Mutating a nanobody against a Nostoc toxin

The target is a type II toxin-antitoxin system PemK/MazF family toxin from Nostoc.

Target sequence: MLQPDLLECGDVVIVTLPTSTPRGREQQGTRPAVVVGIPWAEVRYPMLMIAPLTTQSGSWVFNNPSLYPRLPASAGGLPLSSIVLLDQTRGLDINRVLTYLGTLTPEQYVPIVDGLTQLFRQ

Starting nanobody, numbered sequentially rather than by an antibody scheme: EVQLVESGGGLVQPGGSLRLSCTASGMISIILAIGWYRQAPGNQRELAATILPNGKTIYADSVKGRFTISRDKNTVYLQMNSLKPEDTAVYYCHLIKVGGDWLAGEYWGQGTQVTVSS

This is the structural model for those sequences.
């Protein structure tokens, strides 16, 4: 388990996403994710905001690239290229973070921030 | 599925050394992390050392400078030097591999006991 105060926005981590009943289309299981928010100051519980990744692509990526930013192979320690699923951004207990893989460059992280800003400013 | 076979644990005096090994077998595509966790009685399992896909190593602060993790293909080694009584624990090999669409599998060995006492 990584120390919460050592994580930064733009870090790529392996997380265990909980299962849901009834089951939806949310990503589940153990998989990489981008840390997109770290609650500040005194907090009730040690939580993070994360956005999960997929290797799957399709017309939905081309039709909405700001919601689904692309990351090349090697980004943040990822061995494969990925799509960031900003529409699945969620809170997650820090205890569900298994390991750190690497950190995105500012150039790789800016589109993620821009997409989230667009999502939340509707 | 993946199988992890550990070896190298034992009883050693303070200041001594041990070398753990873990061989991963089965269908292994891409390894996201392979390394060692440890658990002392009454404590939670904690990271000791791990290797990431780019070859980067991560160590717990408590073992930095004393433990060295290395990898040769599907075998990972933990060289443990200058052992202290607080290193006494069951050491578990831990592997995360990629499945389809980033679905990672998490695998654990059965553990090997390391005891440091005079």
């Amino acid at each position: 388990m990584l120390q919460p105060d050592l994580l930064e926005c733009g870090d790529v981590v392996i997380v265990t996403l909980p299962t849901s009943t009834p089951r939806g289309r949310e990503q589940q299981g153990t998989r990489p994710a981008v840390v997109v928010g770290i609650p500040w100051a005194e907090v009730r519980y040690p939580m993070l905001m994360i956005a999960p990744l997929t290797t799957q692509s399709g017309s939905w990526v081309f039709n909405n690239p700001s919601l689904y930013p692309r990351l090349p192979a090697s980004a943040g320690g990822l061995p494969l290229s990925s799509i960031v699923l900003l529409d699945q951004t969620r809170g997650l207990d820090i205890n569900r973070v298994l390991t750190y893989l690497g950190t995105l460059t500012p150039e790789q992280y800016v589109p993620i921030v821009d997409g989230l800003t667009q999502l939340f400013r509707q | 599925e993946v199988q992890l076979v550990e070896s190298g644990g034992g009883l050693v005096q303070p200041g001594g050394s041990l070398r753990l090994s873990c061989t991963a077998s089965g269908m292994i595509s891409i390894i996201l992390a392979i390394g060692w966790y440890r658990q002392a009685p009454g404590n939670q399992r904690e990271l000791a050392a791990t290797i990431l896909p780019n070859g980067k190593t991560i160590y717990a602060d408590s073992v930095k400078g004393r433990f060295t993790i290395s990898r040769d293909k599907n075998t990972v080694y933990l060289q443990m030097n200058s052992l202290k009584p607080e290193d006494t624990a069951v050491y578990y090999c831990h592997l995360i591999k990629v499945g389809g669409d980033w679905l990672a599998g998490e695998y654990w060995g059965q553990g090997t006991q390391v005891t440091v006492s005079s």

Every structure and outcome here is a computed prediction, not an experimental measurement.

1. Can Ile30→Trp be regarded as beneficial for engaging the target? Binder Ile30, in CDR1, rests against target Pro79 and Leu80. Result: No, it is predicted to be detrimental. The design has no reliable docked position. A bulky indole may suit this loop less well than isoleucine does. The starting sequence remains the baseline.

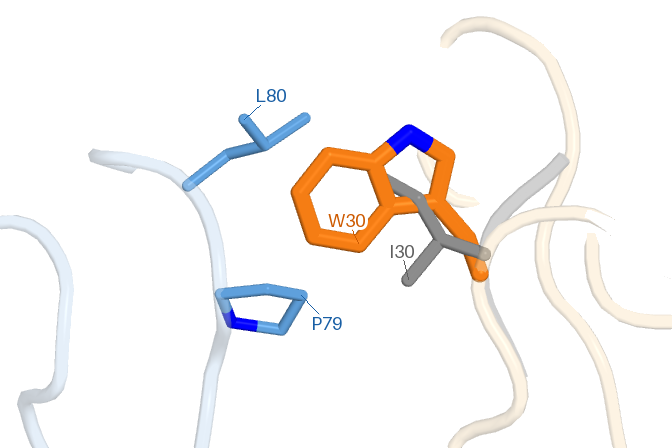
Ile30→Trp beside target Pro79 and Leu80, with the old side chain gray, the new one orange and target residues blue. In every panel, a dashed line is a polar contact in that particular model; the discussion ignores those that don't recur across predictions.

2. If we swap in Leu32→His, Pro53→Gly and Asp101→Asn, does the binder hold on any differently? Leu32 (CDR1) packs against target Ile14, Pro79 and Leu101, and Pro53 (CDR2) grazes target Gly77 and Leu101. Asp101 (CDR3) hydrogen-bonds to target Arg31, Thr54 and Thr55. Result: Yes, its predicted hold is far weaker. No dependable complex emerges. Polar histidine in a hydrophobic patch is one suspect among three.

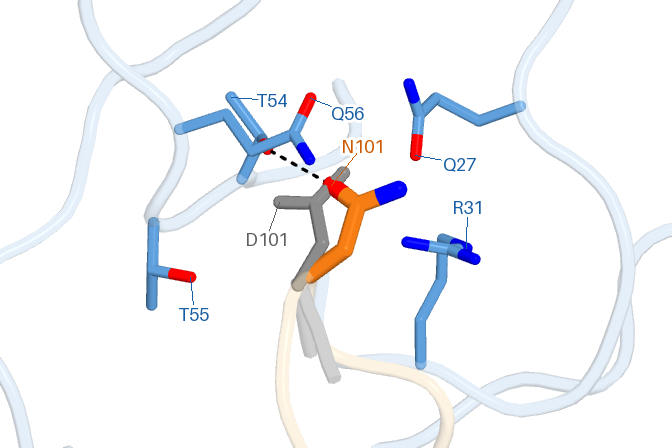
Asp101→Asn near target Arg31, Thr54, Thr55 and Gln56.

3. Is Ala33→Val predicted to give a stronger binder, a weaker binder or no change? Ala33, in CDR1, only brushes target Thr99. Result: A much stronger predicted binder, and the new baseline. Valine lightly touches target Thr99, Tyr100 and Leu101. Binder Pro53 now packs against target Gly77 and Leu101, and binder Ile96 against target Thr99, so the added bulk may help seat the neighboring residues.

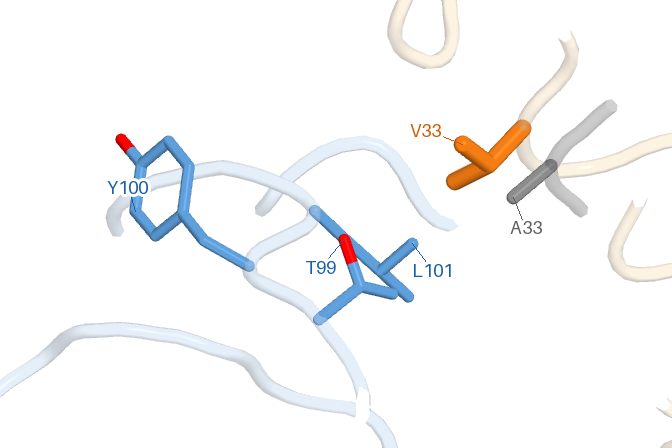
Ala33→Val beside target Thr99, Tyr100 and Leu101.

4. What is Trp102→Gly likely to do to binding? This CDR3 tryptophan contacts target Pro32, Leu53 to Thr55 and Leu78 to Leu80, and hydrogen-bonds to target Ser82. Result: Likely nothing, by prediction, so the baseline stays. Glycine makes only glancing contacts and binder Asp101 loses hydrogen bonds, while binder Ala104 gains target Ile14. The contacts do not explain why so large a loss is tolerated.

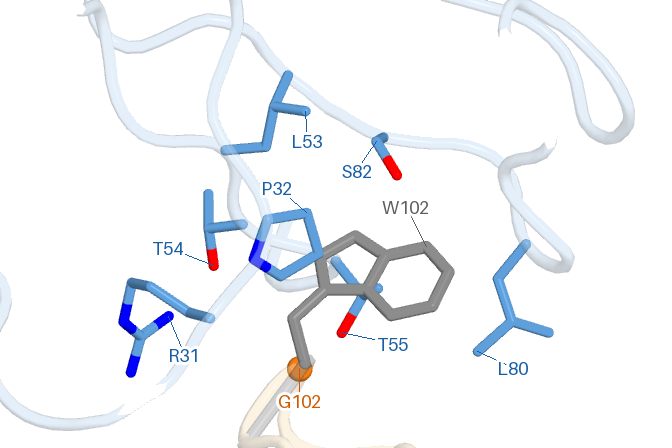
Trp102→Gly near target Pro32, Thr55, Leu80 and Ser82.

5. Assume Ile96→Arg and Glu106→Asp are introduced in CDR3. Is binding predicted to drop? Ile96 lies against target Thr99, and Glu106 against target Leu98. Result: Yes, it is predicted to drop sharply. The binder cannot be placed with confidence. Arginine may bury a charge and aspartate may lack reach, but their effects cannot be separated.

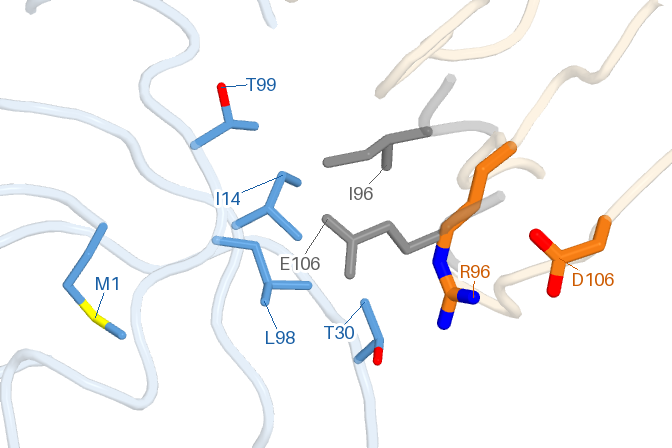
Ile96→Arg and Glu106→Asp near target Ile14, Leu98 and Thr99.

6. Can Ile96→Thr alone be considered beneficial? It replaces the same nonpolar contact with target Thr99. Result: No, it is predicted to be highly detrimental. Threonine hydrogen-bonds to target Thr99, and binder Ala104 gains target Ile14. The new bond apparently cannot repay the lost hydrophobic surface, a reading that also fits the arginine design.

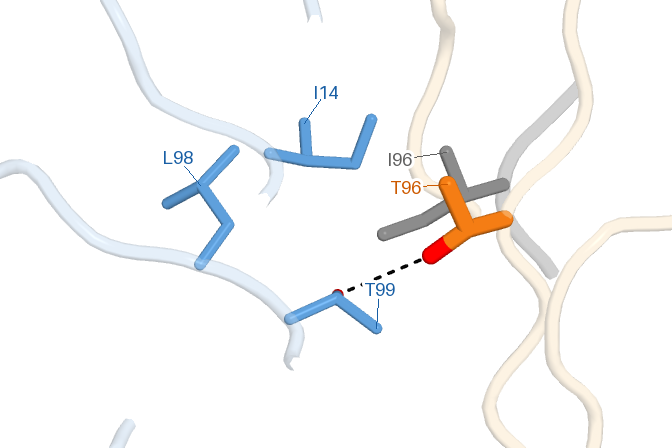
Ile96→Thr beside target Ile14, Leu98 and Thr99.

7. With Leu52→Tyr, Asn54→Tyr and Glu106→Met swapped in, does the binder's hold change? In CDR2, Leu52 packs against target Tyr100 and Asn54 has no lasting contact; Glu106 meets target Leu98. Result: Yes, it is predicted to lose much of its hold. Tyr52 adds target Leu101, Tyr54 reaches target Ser74 and Gly77, and Met106 keeps target Leu98. Binder Pro53 loses both its contacts, perhaps displaced by the flanking rings.

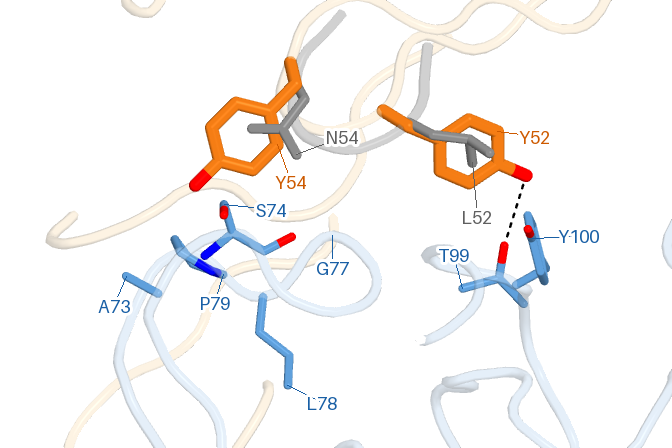
Leu52→Tyr and Asn54→Tyr near target Ser74, Gly77 and Tyr100.

8. Where does Leu52→Arg with Leu103→Thr belong: stronger, weaker or unchanged? Leu52 sits on target Tyr100, while Leu103 (CDR3) skims target Gln28, Thr30 and Arg31. Result: A weaker predicted binder. Arginine trades target Tyr100 for packing and a hydrogen bond to the backbone of target Leu101, and Thr103 stays peripheral. Binder Pro53 again loses its packing, suggesting that a long side chain at 52 unsettles CDR2.

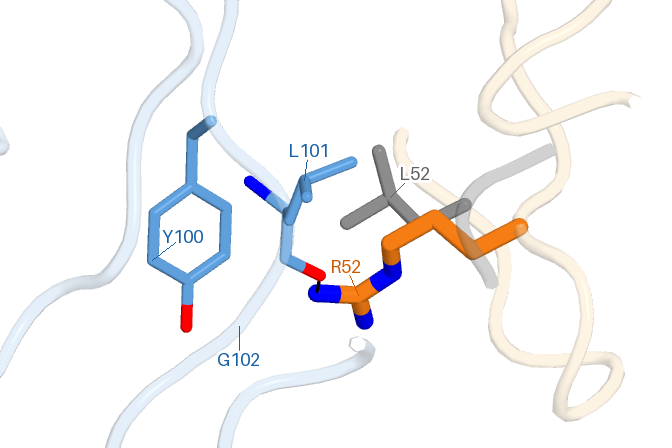
Leu52→Arg beside target Tyr100, Leu101 and Gly102.

9. What are Val98→Phe, Trp102→Gly and Leu103→Gly, all in CDR3, likely to do? Val98 has no persistent contact, Trp102 spans target Pro32, Thr55, Pro79, Leu80 and their neighbors, and Leu103 is marginal. Result: Likely enhance predicted binding, and this becomes the baseline. Phe98 packs against target Thr55, Pro79 and Leu80. Gly102 makes a backbone hydrogen bond to target Thr55, Gly103 remains marginal, and binder Asp101 loses hydrogen bonds. Since Trp102→Gly alone was neutral, phenylalanine plausibly helps by taking over the vacated surface, although Gly103 may contribute.

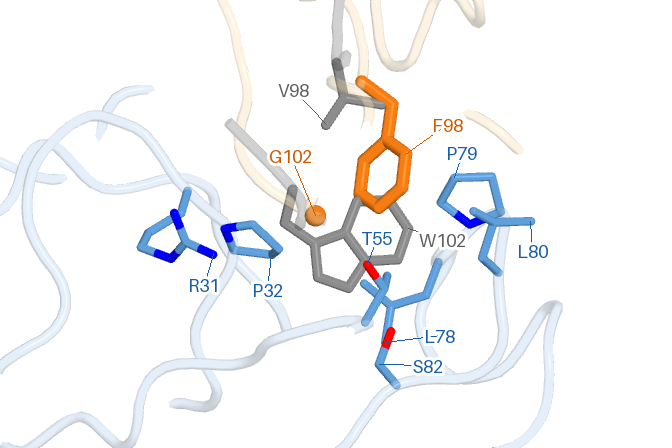
Trp102→Gly and Val98→Phe near target Thr55, Pro79 and Leu80.

10. Suppose Ala104→Asn is introduced. Is binding predicted to fall? This CDR3 alanine nestles against target Ile14 and Thr30, with a backbone-to-backbone hydrogen bond to the latter. Result: Yes, it is predicted to fall steeply. The binder shifts, and asparagine merely grazes target Thr30 and Arg31. Some new contacts form, but binder Leu32, Val33 and Leu52 lose target Leu101, Thr99 and Tyr100, respectively. A larger, polar side chain probably prevents the close backbone approach.

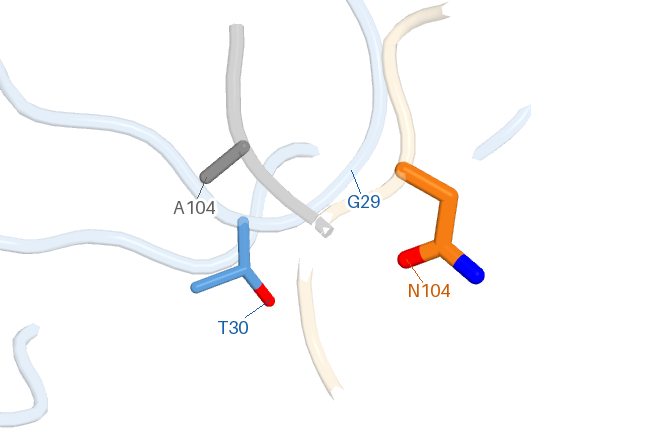
Ala104→Asn near target Gly29 and Thr30, with the old binder laid onto the new pose.

11. Can Gly99→Ile with Gly105→Ala be regarded as beneficial? Neither CDR3 glycine touches the target consistently. Result: Yes, the pair is predicted to be beneficial and becomes the baseline. Neither replacement makes a steady contact, so the interface offers no explanation. Replacing flexible glycines may stiffen the loop in a useful shape.

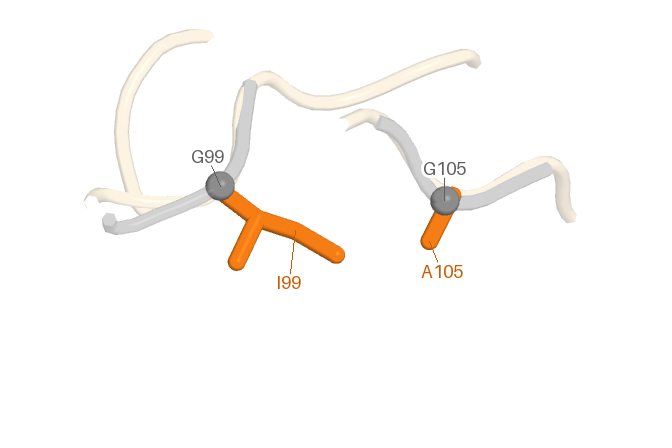
Gly99→Ile and Gly105→Ala, with no target residue close enough to draw.

12. If we swap in Leu32→Arg and Ala104→Pro, does the binder hold on differently? Leu32 contacts target Ile14, Pro79 and Leu101; Ala104 touches target Ile14 and pairs backbones with target Thr30. Result: Yes, its predicted grip is far weaker. The model settles on no convincing arrangement. Either mutation could be responsible: arginine brings charge to a greasy patch, and proline constrains the backbone and removes its NH donor.

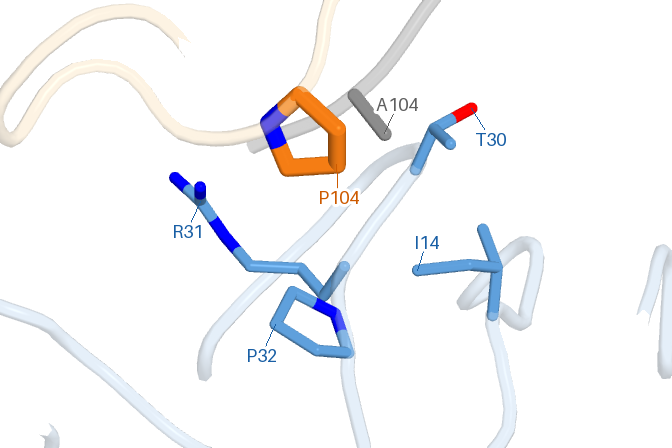
Ala104→Pro near target Ile14, Thr30, Arg31 and Pro32.

13. Does Pro53→Val with Glu106→Leu sort as stronger, weaker or unchanged? Pro53 rests on target Gly77 and Leu101, and Glu106 on target Leu98. Result: A much weaker predicted binder. Val53 keeps only target Gly77, and Leu106 keeps target Leu98. Binder Leu52 gains target Leu101, but binder Leu32 and Ala104 both lose target Ile14. Proline may be shaping CDR2, though this pair cannot establish that.

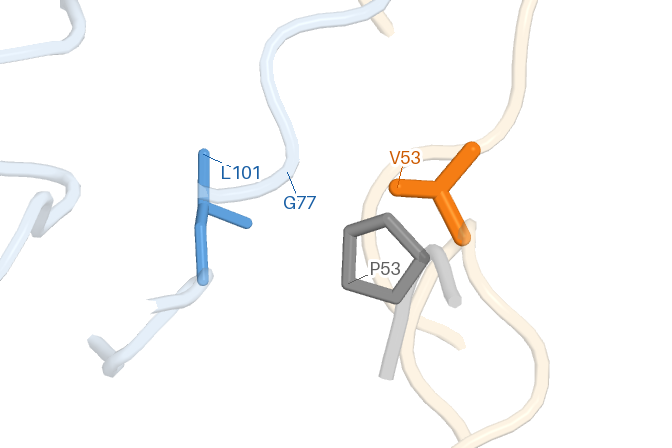
Pro53→Val beside target Gly77 and Leu101.

14. What is Leu52→Phe likely to do on its own? Leu52 leans on target Tyr100. Result: Likely diminish predicted binding greatly. The ring reaches target Tyr100 and Leu101, but binder Pro53 loses its packing and binder Ala104 loses target Ile14. Pro53 was also dislodged in the tyrosine and arginine designs, which points to limited room at 52.

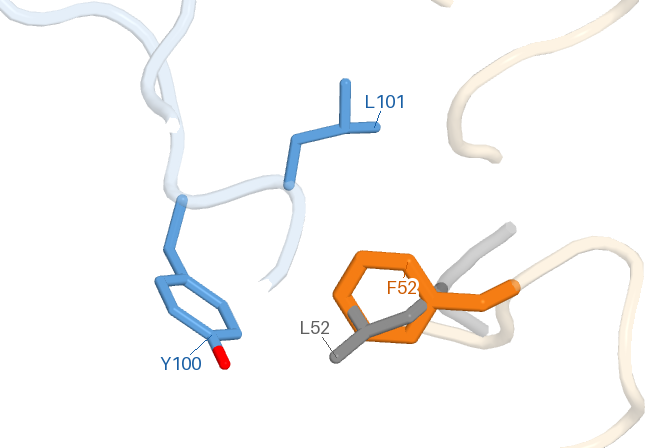
Leu52→Phe beside target Tyr100 and Leu101.

15. Assume Asp101→Asn, Gly102→Tyr and Ala104→Asn are introduced. Is binding predicted to drop? Asp101 and Gly102 now sit loosely near target Arg31 and Thr55, while Ala104 holds target Ile14 and Thr30. Result: Yes, a large drop is predicted. No trustworthy docking is found. Asn104 was damaging alone and could suffice here; tyrosine might also compete with binder Phe98 for space.

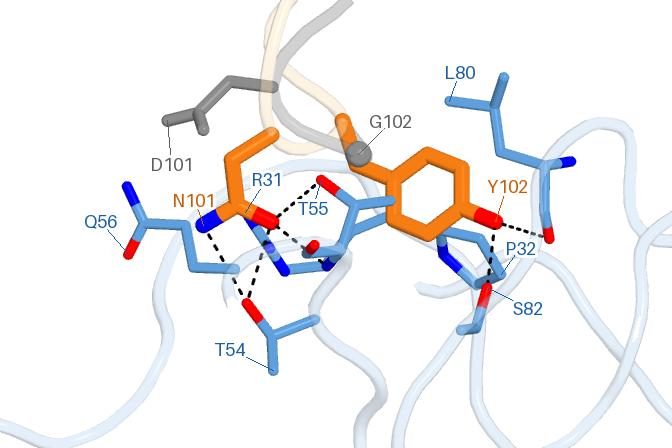
Gly102→Tyr and Asp101→Asn near target Arg31, Pro32, Thr55 and Leu80.

16. Can Ile30→Trp, Gly102→Glu and Glu106→Tyr together be counted as beneficial? Ile30 touches target Pro79, Gly102 skims target Arg31, Pro32 and Thr55, and Glu106 meets target Leu98. Result: No, they are predicted to be very detrimental. Trp30 adds target Leu80, Tyr106 adds target Thr30, and binder Asp101 regains a hydrogen bond to target Arg31, while Glu102 makes only faint contact. These gains do not explain the decline, though Trp30 was also unfavorable alone.

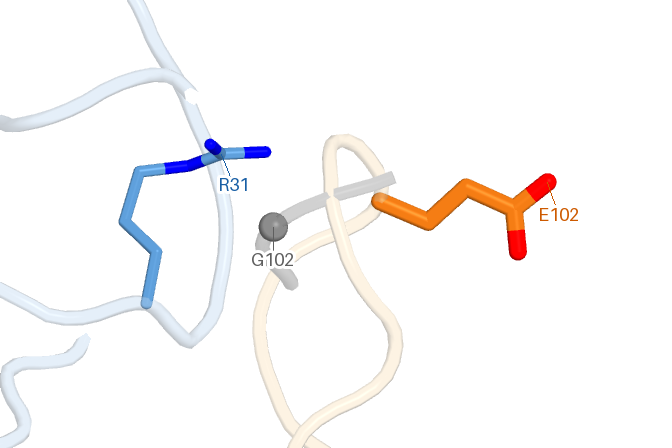
Gly102→Glu near target Arg31, with the old binder laid onto the new pose.

17. Does swapping in Leu52→Ile and Phe98→Leu alter the binder's hold? Leu52 contacts target Tyr100, and Phe98 covers target Thr55, Pro79 and Leu80. Result: Not really; the prediction is about the same, and the baseline stays. Ile52 keeps its partner, while the new leucine retains only target Leu80. Binder Leu32 and Ile96 lose some packing, but binder Asp101 gains a salt bridge to target Arg31 and backbone hydrogen bonds to target Thr54 and Thr55, which may compensate.

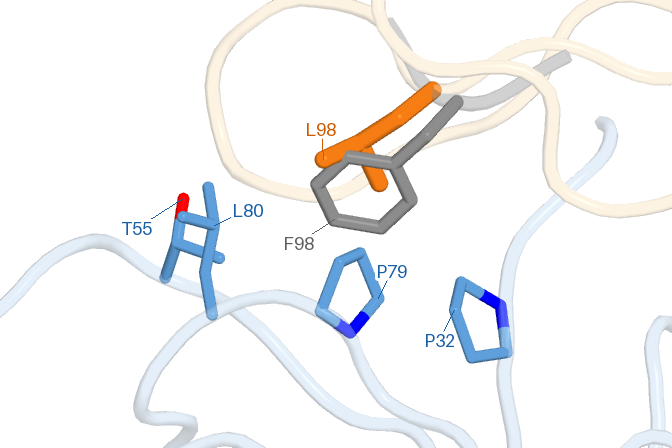
Phe98→Leu near target Pro32, Thr55, Pro79 and Leu80.

18. Which bin suits Leu32→Val with Val33→Leu: stronger, weaker or no change? Leu32 bridges target Ile14, Pro79 and Leu101, and Val33 now packs against target Thr99. Result: A far weaker predicted binder. Val32 reaches only target Leu101, and Leu33 keeps target Thr99. Binder Phe98 exchanges target Thr55 and Leu80 for Pro32 and Leu78. CDR1 keeps the same composition, so the placement of bulk seems to matter.

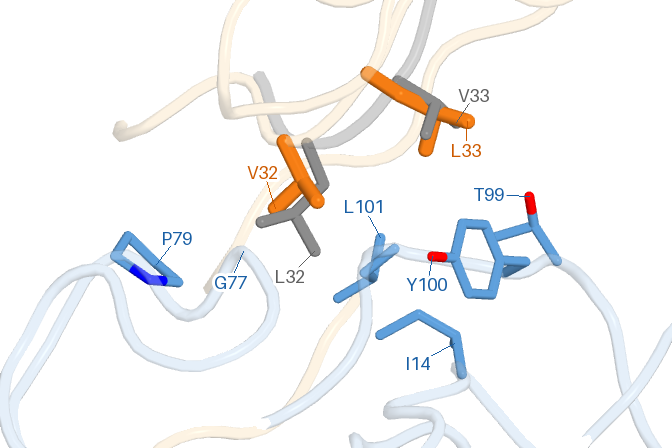
Leu32→Val and Val33→Leu near target Ile14, Pro79, Thr99 and Leu101.

19. What are Pro53→Lys and Gly100→His likely to do? Pro53 packs against target Gly77 and Leu101, and Gly100 (CDR3) just brushes target Thr55. Result: Likely diminish predicted binding. Lysine moves to target Pro79, histidine stays marginal, and binder Glu106 loses target Leu98. Giving up proline's snug fit is a plausible cause, but is not tested alone.

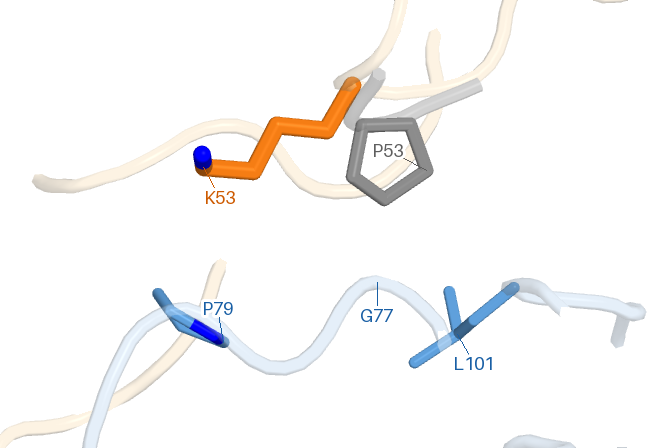
Pro53→Lys near target Gly77, Pro79 and Leu101.

The best design overall is design 11, predicted to bind far better than the start and with a confidently modelled interface. It carries Ala33→Val, Val98→Phe, Gly99→Ile, Trp102→Gly, Leu103→Gly and Gly105→Ala.

Final sequence: EVQLVESGGGLVQPGGSLRLSCTASGMISIILVIGWYRQAPGNQRELAATILPNGKTIYADSVKGRFTISRDKNTVYLQMNSLKPEDTAVYYCHLIKFIGDGGAAEYWGQGTQVTVSS

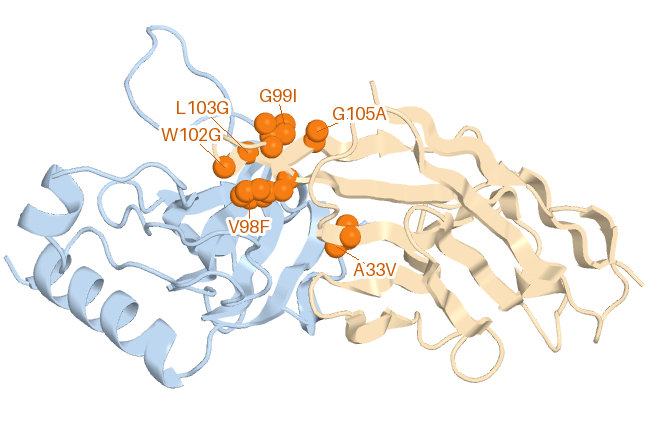
The final complex, with the target pale blue, the binder pale orange and the mutated side chains as orange spheres.

For this target, the predictions favor closely fitted, mostly nonpolar side chains. On the strand surface formed by target Ile14 and Leu98 to Leu101, they favor binder Leu32, Val33 and Ile96, leucine or possibly isoleucine at 52, and Pro53, which also meets target Gly77. Binder Ile30 and Phe98 cover the loop around target Pro79 and Leu80; with Phe98 present, glycines serve at 102 and 103. Small binder Ala104 allows backbone pairing with target Thr30, and binder Glu106 rests on target Leu98, though it is never varied alone. Binder Ile99 and Ala105 help as a pair without steady contacts.

The predictions disfavor tryptophan at binder position 30, aromatic or long side chains at 52, and polar ones at 96 or 104. Replacing Leu32 or Pro53 also looks risky, though that evidence comes only from combined mutations. An extra contact or hydrogen bond is a poor trade when it disturbs the packing around it.